The binder covers a surface of a type II toxin-antitoxin system RelE/ParE family toxin where the N-terminal strand lies beside a helix bearing hydrophobic and acidic side chains.

Target sequence: MAKITIKPQALSQFDEIVKSVIEFTGFETSGIRLQSDIFDKIEQIAFMPLSGRAREDGTRETFVRRYRIVYDYDRQADEVIILAIIHSSRLYPRL

Starting nanobody (VHH): DVQLVESGGGLVQPGGSLRLSCAASESIPSLKDLAWYRQGPGEQRELVAVIRRRGFTIYADSVKGRFTISRDNAKNMVYLLMSNLRPEDTAVYYCNRLDPGPWGQGTQVTVSS

The predicted pose of the binder on its target:
């Protein structure tokens, strides 16, 4: 399995998403479930790093619920770097 | 009510190593995902590393290749082995579930010459 790291921007986006879901639903359990689902997807990326859709800039993307995970895969190092976790309707880079 | 108690912090020179410990009041195998967080002076708490129930690990990019999270189910312990420490690693470190539960007091790590 590939090693997984998460960039600061992606961590910030993840925290905002979890916080927003808890606020919207009123339930902490909704945030916990979302965190679990996102980490399940990240683990799937580690197992199959080339499974995400290739982007023109050489990064890859995959989806969990309404969220897009954008990542880079270094095949020589067998490393995945999570670049963004954003709502699927948003563009990457953030613009 | 699971209680998680952090220990092992201290003052260390840049390039040094520390092992943080997190003792659980209950069997850790019954807990799903466990994590280390840190909060530097004037900063928000940030995720450092995650260890999932089955042993899969995820790291913040800032600690890649320097920190190792692990769990010892027989001792009900979670560890964070920190190596090649830098001044920017100075923070109070917290162990918690990914469940937003109560925070412990944490353990202070200070990296200074």
């Amino acid at each position: 399995m590939a090693k997984i790291t998460i960039k600061p921007q992606a961590l910030s986006q993840f925290d905002e998403i979890v916080k927003s879901v808890i606020e919207f639903t009123g339930f902490e359990t909704s945030g916990i479930r979302l965190q679990s689902d996102i980490f399940d997807k990240i683990e799937q990326i580690a197992f199959m790093p080339l499974s995400g859709r290739a982007r023109e800039d050489g990064t890859r993307e995959t989806f969990v619920r309404r969220y897009r995970i954008v990542y880079d895969y270094d095949r020589q190092a067998d490393e995945v770097i999570i670049l963004a976790i954003i709502h699927s309707s948003r563009l990457y880079p953030r613009l | 009510d699971v209680q998680l108690v952090e220990s092992g912090g201290g003052l260390v020179q840049p390039g040094g190593s520390l092992r943080l410990s997190c003792a659980a009041s209950e069997s850790i195998p019954s807990l799903k995902d466990l994590a280390w967080y840190r909060q530097g002076p004037g900063e928000q708490r940030e995720l450092v590393a995650v260890i999932r129930r089955r042993g899969f690990t995820i790291y913040a990019d800032s600690v890649k290749g320097r920190f190792t999270i692990s769990r010892d189910n027989a001792k009900n312990m979670v560890y964070l082995l920190m190596s090649n420490l830098r001044p920017e690693d100075t923070a109070v470190y917290y162990c918690n579930r990914l469940d937003p539960g109560p925070w412990g007091q944490g353990t202070q790590v200070t990296v200074s010459s």

All structures and effects on binding here are computational judgments of a predicted interface, not measurements. Numbering is sequential along each chain, without an antibody scheme, and residues belong to the binder unless assigned to the target. Each variant is made from, and compared with, the best design so far: the incumbent.

## Variant 1

Problem: What does p.Arg52Trp do in CDR2?

Solution: Computed binding goes down sharply. Arg52 lies against target Phe39 and Asp40 and forms salt bridges with target Asp40 and Glu43. Tryptophan is bulky and uncharged, which may be why no reliable pose emerges.

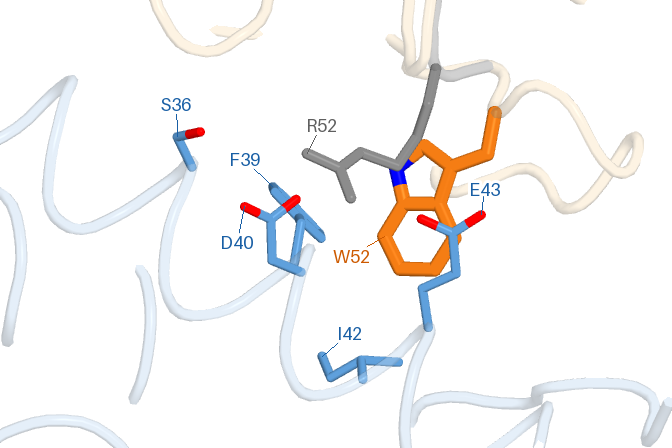
The p.Arg52Trp site, with the old side chain gray, the new one orange, and target Ser36, Phe39, Asp40, Ile42 and Glu43 blue. Throughout, dashed lines are the polar contacts of just the one model drawn; the text goes by what most predictions agree on, which may be fewer bonds.

## Variant 2

Problem: How does p.Lys32Ser in CDR1 fare together with p.Arg52Glu?

Solution: The pair is predicted to be strongly deleterious. Lys32 only grazes target Ser36, whereas Arg52 pairs with the target's acids. The binder can no longer be placed with confidence; charge reversal is a likely cause, though this variant cannot separate the substitutions.

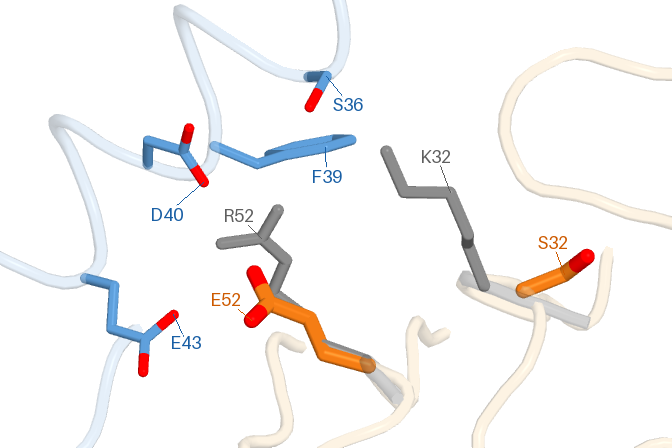
Substitutions p.Lys32Ser and p.Arg52Glu, laid onto the earlier pose beside target Ser36, Phe39, Asp40 and Glu43.

## Variant 3

Problem: What happens with p.Arg52Glu alone?

Solution: It is predicted to weaken binding greatly. Even with Lys32 intact, the pose is uncertain. Glutamate would face target Asp40 and Glu43, presumably turning attraction into repulsion.

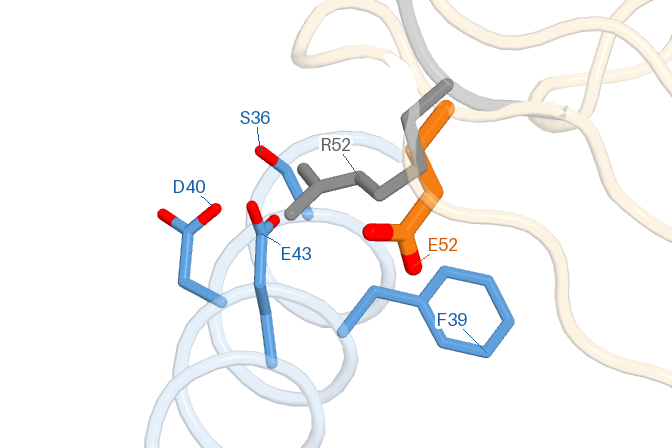
Substitution p.Arg52Glu, laid onto the earlier pose near target Phe39, Asp40 and Glu43.

## Variant 4

Problem: What follows from p.Val50Asp in CDR2?

Solution: It is computed to be highly unfavorable. Val50 rests on target Phe39, and the variant has no dependable pose. Burying a carboxylate against that ring probably strips away its water without offering a partner charge.

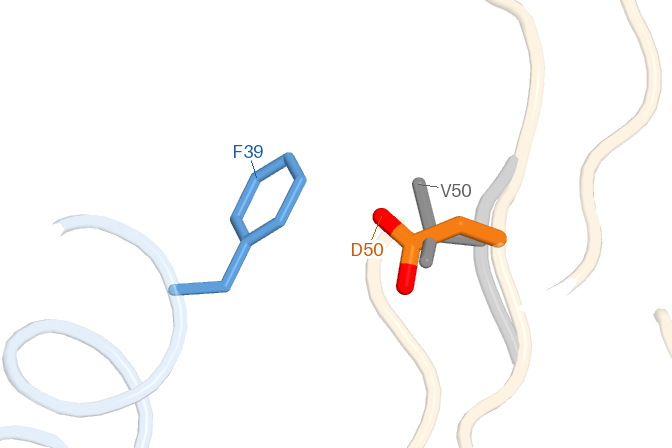
Substitution p.Val50Asp, overlaid on the earlier pose with target Phe39.

## Variant 5

Problem: What comes of combining p.Leu34Met in CDR1 with p.Leu98Gly in CDR3?

Solution: Computed binding goes up, and both substitutions enter the new incumbent. Neither leucine nor methionine at 34 touches the target steadily. Leu98 lies against target Phe39 and hydrogen-bonds through its backbone to target Gln35, while Gly98 merely brushes that glutamine. These contacts do not explain the gain, and neither substitution can be credited alone.

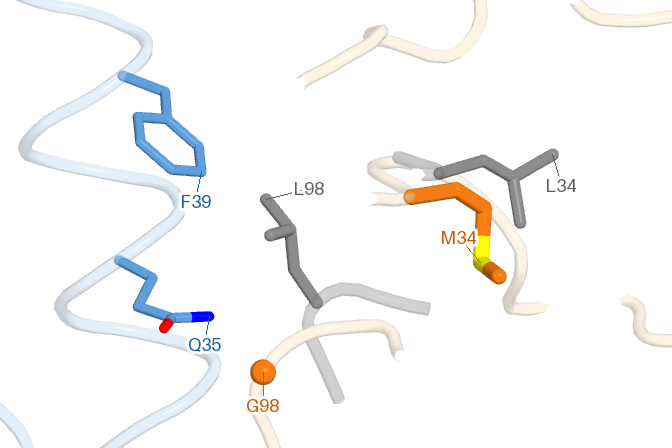
Substitutions p.Leu34Met and p.Leu98Gly, with target Gln35 and Phe39.

## Variant 6

Problem: How does this incumbent respond to p.Arg52Asn?

Solution: The substitution is expected to hurt considerably. In the incumbent, Arg52 adds a hydrogen bond to the backbone of target Phe39 to its packing and salt bridges. Asn52 offers only a hydrogen bond to target Glu43. Arg54 picks up a salt bridge to target Asp40 and Asp61 meets target Thr5, but these apparently cannot replace arginine's reach and charge at 52.

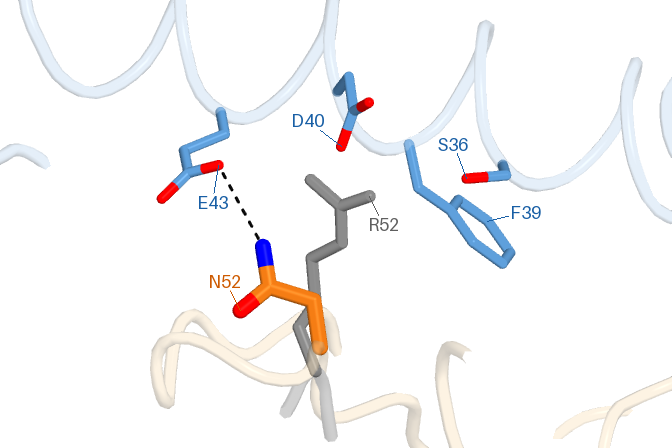
Substitution p.Arg52Asn beside target Ser36, Phe39, Asp40 and Glu43.

## Variant 7

Problem: What is the effect of p.Asp33Tyr in CDR1?

Solution: Computed binding drops steeply. Tyr33 keeps aspartate's contact with target Phe39 and also reaches target Ser36, while CDR3 gains contacts with target Ile32 and Glu28. However, Arg52 loses its hydrogen bond to the target backbone. Asp33 may help position that arginine, which could matter more than added contact.

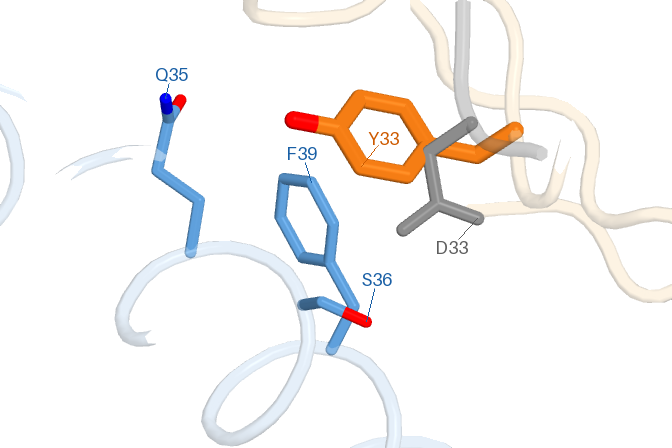
Substitution p.Asp33Tyr with target Gln35, Ser36 and Phe39.

## Variant 8

Problem: How do p.Asp33Val and the CDR2 substitution p.Tyr59Thr fare together?

Solution: They are predicted to weaken binding markedly. Val33 still touches target Phe39, Thr59 retains the backbone hydrogen bonds to target Ile4 and Ile6, and Lys64 gains packing against target Glu79. Arg52 again loses its bond to the target backbone, which suggests that removing Asp33 is costly, although Thr59 may contribute.

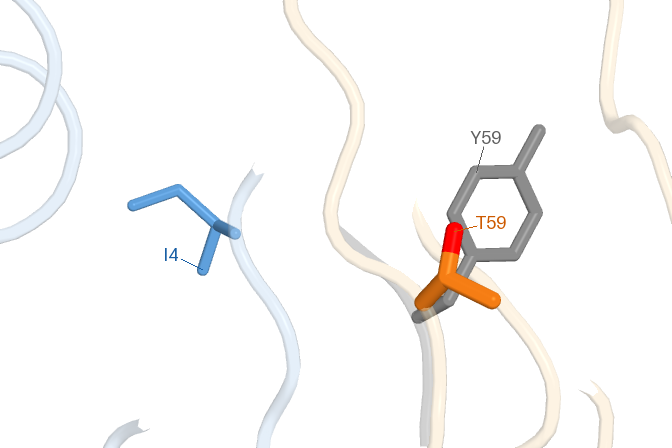
The p.Tyr59Thr site next to target Ile4.

## Variant 9

Problem: What does p.Thr57Ile do in CDR2?

Solution: It is computed to be unfavorable. Threonine and isoleucine both make only glancing contact with target Ile4, so the contacts leave this loss unexplained.

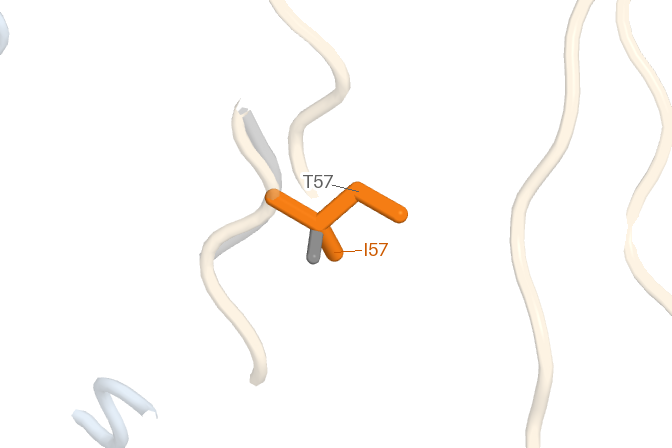
Substitution p.Thr57Ile, with no target residue near enough to draw.

## Variant 10

Problem: What happens when p.Arg52Tyr accompanies p.Gly98Gln?

Solution: The combination is predicted to be severely deleterious, and no trustworthy pose results. Gly98 scarcely meets target Gln35, whereas Arg52 makes salt bridges that tyrosine cannot. Earlier variants point to the arginine's loss, but the effect of Gln98 is not isolated.

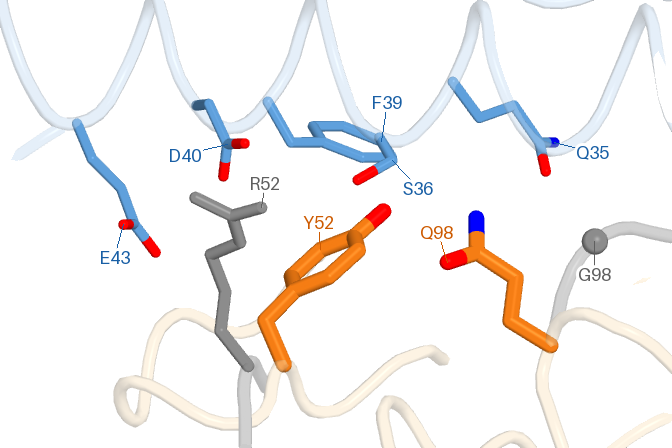
Substitutions p.Arg52Tyr and p.Gly98Gln, with target Gln35, Phe39, Asp40 and Glu43.

## Variant 11

Problem: What results from p.Ile58Ala in CDR2 plus p.Gly98Tyr?

Solution: Computed binding falls a long way, leaving the pose unresolved. Ile58 sits among target Ile4, Ile6, Phe39 and Ile42, spanning strand and helix. Alanine may leave a hydrophobic gap there, and tyrosine may crowd CDR3; either could be responsible.

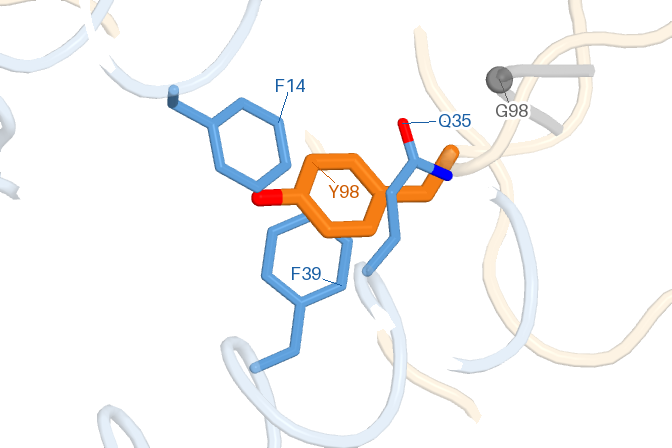
The p.Gly98Tyr site, laid onto the earlier pose with target Phe14, Gln35 and Phe39.

## Variant 12

Problem: What does adding a hydroxyl through p.Phe56Tyr do in CDR2?

Solution: It is expected to hurt substantially. Like phenylalanine, Tyr56 nestles against target Met1, Ile4, Glu43 and Ala46, and it adds a hydrogen bond to the backbone of target Ala2. Asp61 gains contact with target Thr5, but Ile58 loses target Ile42. Accommodating the hydroxyl may disturb the neighboring hydrophobic packing.

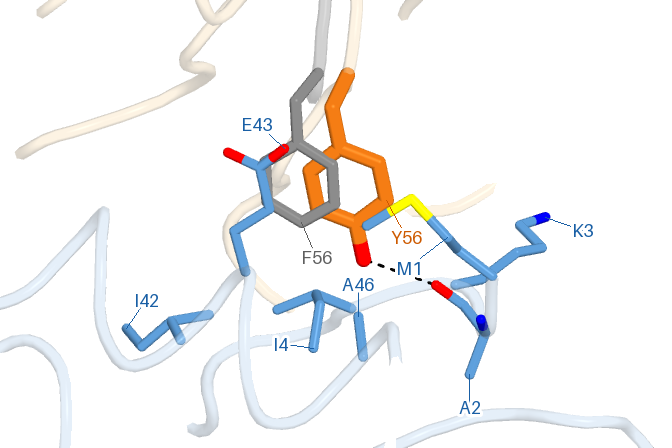
Substitution p.Phe56Tyr among target Met1, Ala2, Ile4, Ile42, Glu43 and Ala46.

## Variant 13

Problem: How does p.Phe56Lys fare?

Solution: It is computed to be very unfavorable. The ring's packing gives way to an uncertain pose. Although target Glu43 is nearby, the site is largely nonpolar and probably suits a charged, flexible side chain poorly.

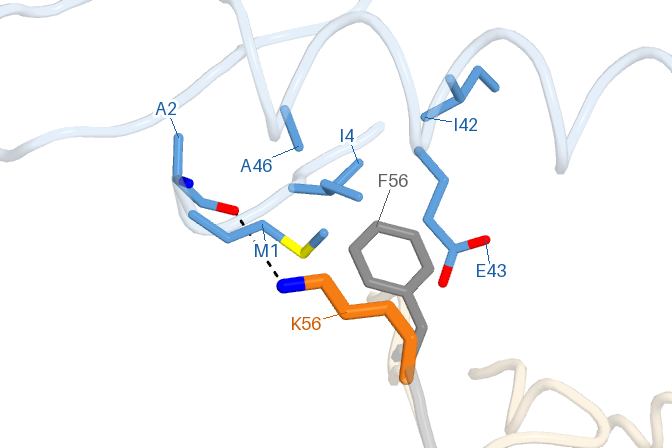
Substitution p.Phe56Lys near target Met1, Ile4, Glu43 and Ala46.

## Variant 14

Problem: What is the effect of p.Tyr59Glu?

Solution: It is predicted to be neutral, so the incumbent stays. Glu59 preserves the backbone hydrogen bonds with target Ile4 and Ile6 and adds a salt bridge to target Lys3. This position seems to work mainly through its backbone, and a salt bridge competing with water often adds little.

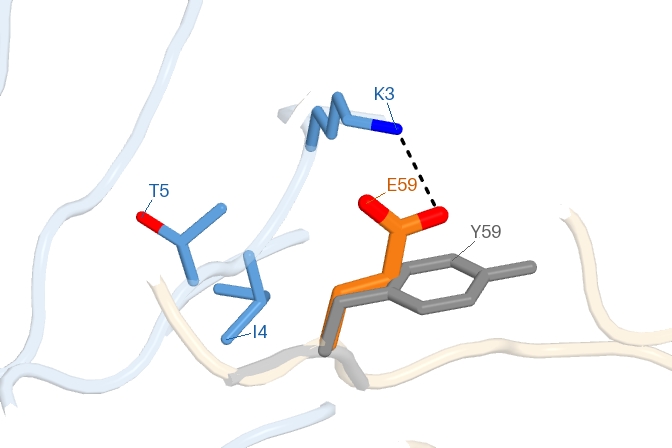
Substitution p.Tyr59Glu alongside target Lys3, Ile4 and Thr5.

## Variant 15

Problem: What follows from p.Gly101Asp in CDR3?

Solution: Computed binding is about unchanged, and the substitution is not kept. Gly101 skims target Glu28, and Asp101 has no lasting target contact, so the position is probably peripheral.

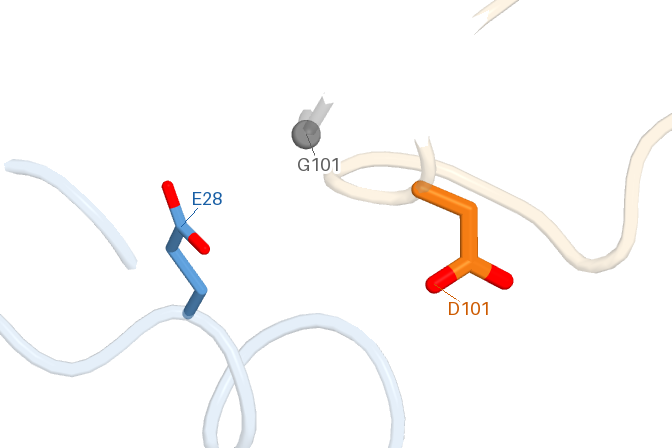
Substitution p.Gly101Asp with target Glu28.

## Variant 16

Problem: How does the incumbent respond to p.Phe56Arg?

Solution: The substitution is predicted to weaken binding greatly, and no convincing pose is found. Arginine has a flat end group, but its charge likely makes it a poor substitute for a phenyl ring against target Met1, Ile4 and Ala46.

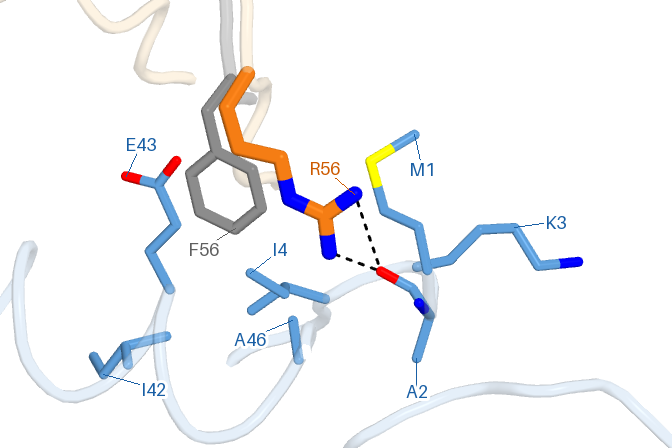
Substitution p.Phe56Arg beside target Met1, Ile4, Glu43 and Ala46.

## Variant 17

Problem: What comes of p.Phe56Gly together with p.Gly101Tyr?

Solution: Computed binding goes down heavily. Gly56 retains only a faint touch on target Glu43, and Tyr101 makes no stable target contact. Ile58 loses target Ile42, while Arg52 shifts its packing from target Asp40 to Glu43. The missing ring is the likelier cause, though the substitutions are not tested apart.

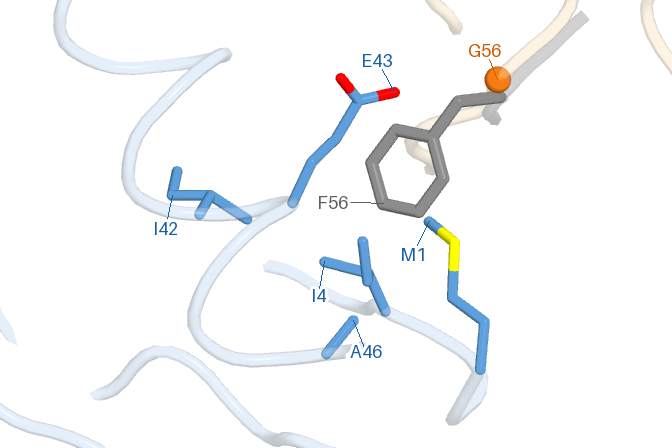
The p.Phe56Gly site with target Met1, Ile4, Ile42, Glu43 and Ala46.

## Variant 18

Problem: What does p.Asp99Gly do in CDR3?

Solution: It is predicted to be beneficial, and this variant becomes the incumbent. Asp99 leans on target Ile32, whereas Gly99 hydrogen-bonds through its backbone to target Gln35. Glycine may let the loop settle against the helix. It also removes a negative charge that lies near target Glu28 in the starting design, possibly easing repulsion.

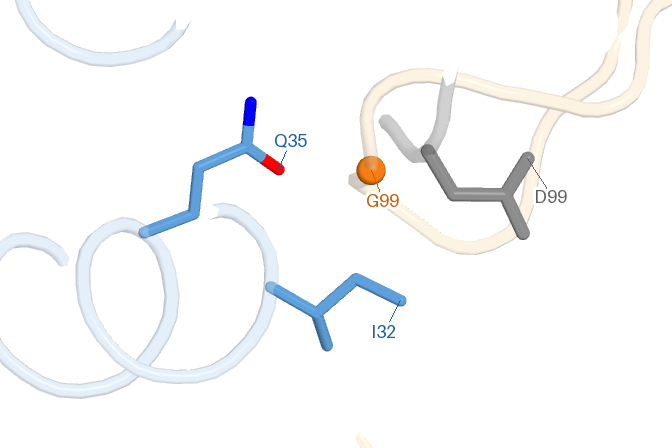
Substitution p.Asp99Gly with target Ile32 and Gln35.

## The resulting design

Variant 18 is the best overall. It carries p.Leu34Met, p.Leu98Gly and p.Asp99Gly, its interface is modelled with confidence, and its predicted binding is far better than that of the starting design.

Final sequence: DVQLVESGGGLVQPGGSLRLSCAASESIPSLKDMAWYRQGPGEQRELVAVIRRRGFTIYADSVKGRFTISRDNAKNMVYLLMSNLRPEDTAVYYCNRGGPGPWGQGTQVTVSS

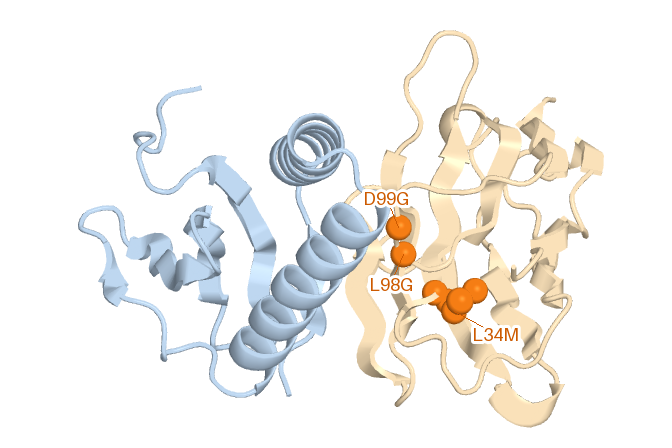
The final complex, with the target pale blue, the binder pale orange, and p.Leu34Met, p.Leu98Gly and p.Asp99Gly as orange spheres.

## What the predictions favor

The predictions favor an interface carried by CDR2. Position 52 calls for arginine, whose long, positive side chain reaches target Asp40 and Glu43. Position 56 calls for phenylalanine in the nonpolar site between strand and helix. Hydrophobic Val50 and Ile58 cover target Phe39, though the evidence for Ile58 comes from a paired substitution. Position 59 pairs its backbone with the target strand and accepts either tyrosine or glutamate.

Around this core, the models favor keeping Asp33 and Thr57 and having a flexible, less acidic CDR3, with Gly99 following the jointly introduced Gly98 and Met34. In the final model, Lys32 engages target Ser36 and Asp40. Framework Leu47, Asp61 and Lys64 meet target Leu11, Lys7 and Glu79 respectively, but their importance is untested.

The predictions argue against replacing Arg52, putting an acid at 50, and adding charge or a hydroxyl at 56. An extra contact is not expected to help when it comes at the cost of Arg52's backbone hydrogen bond to the target or the packing around Phe56 and Ile58.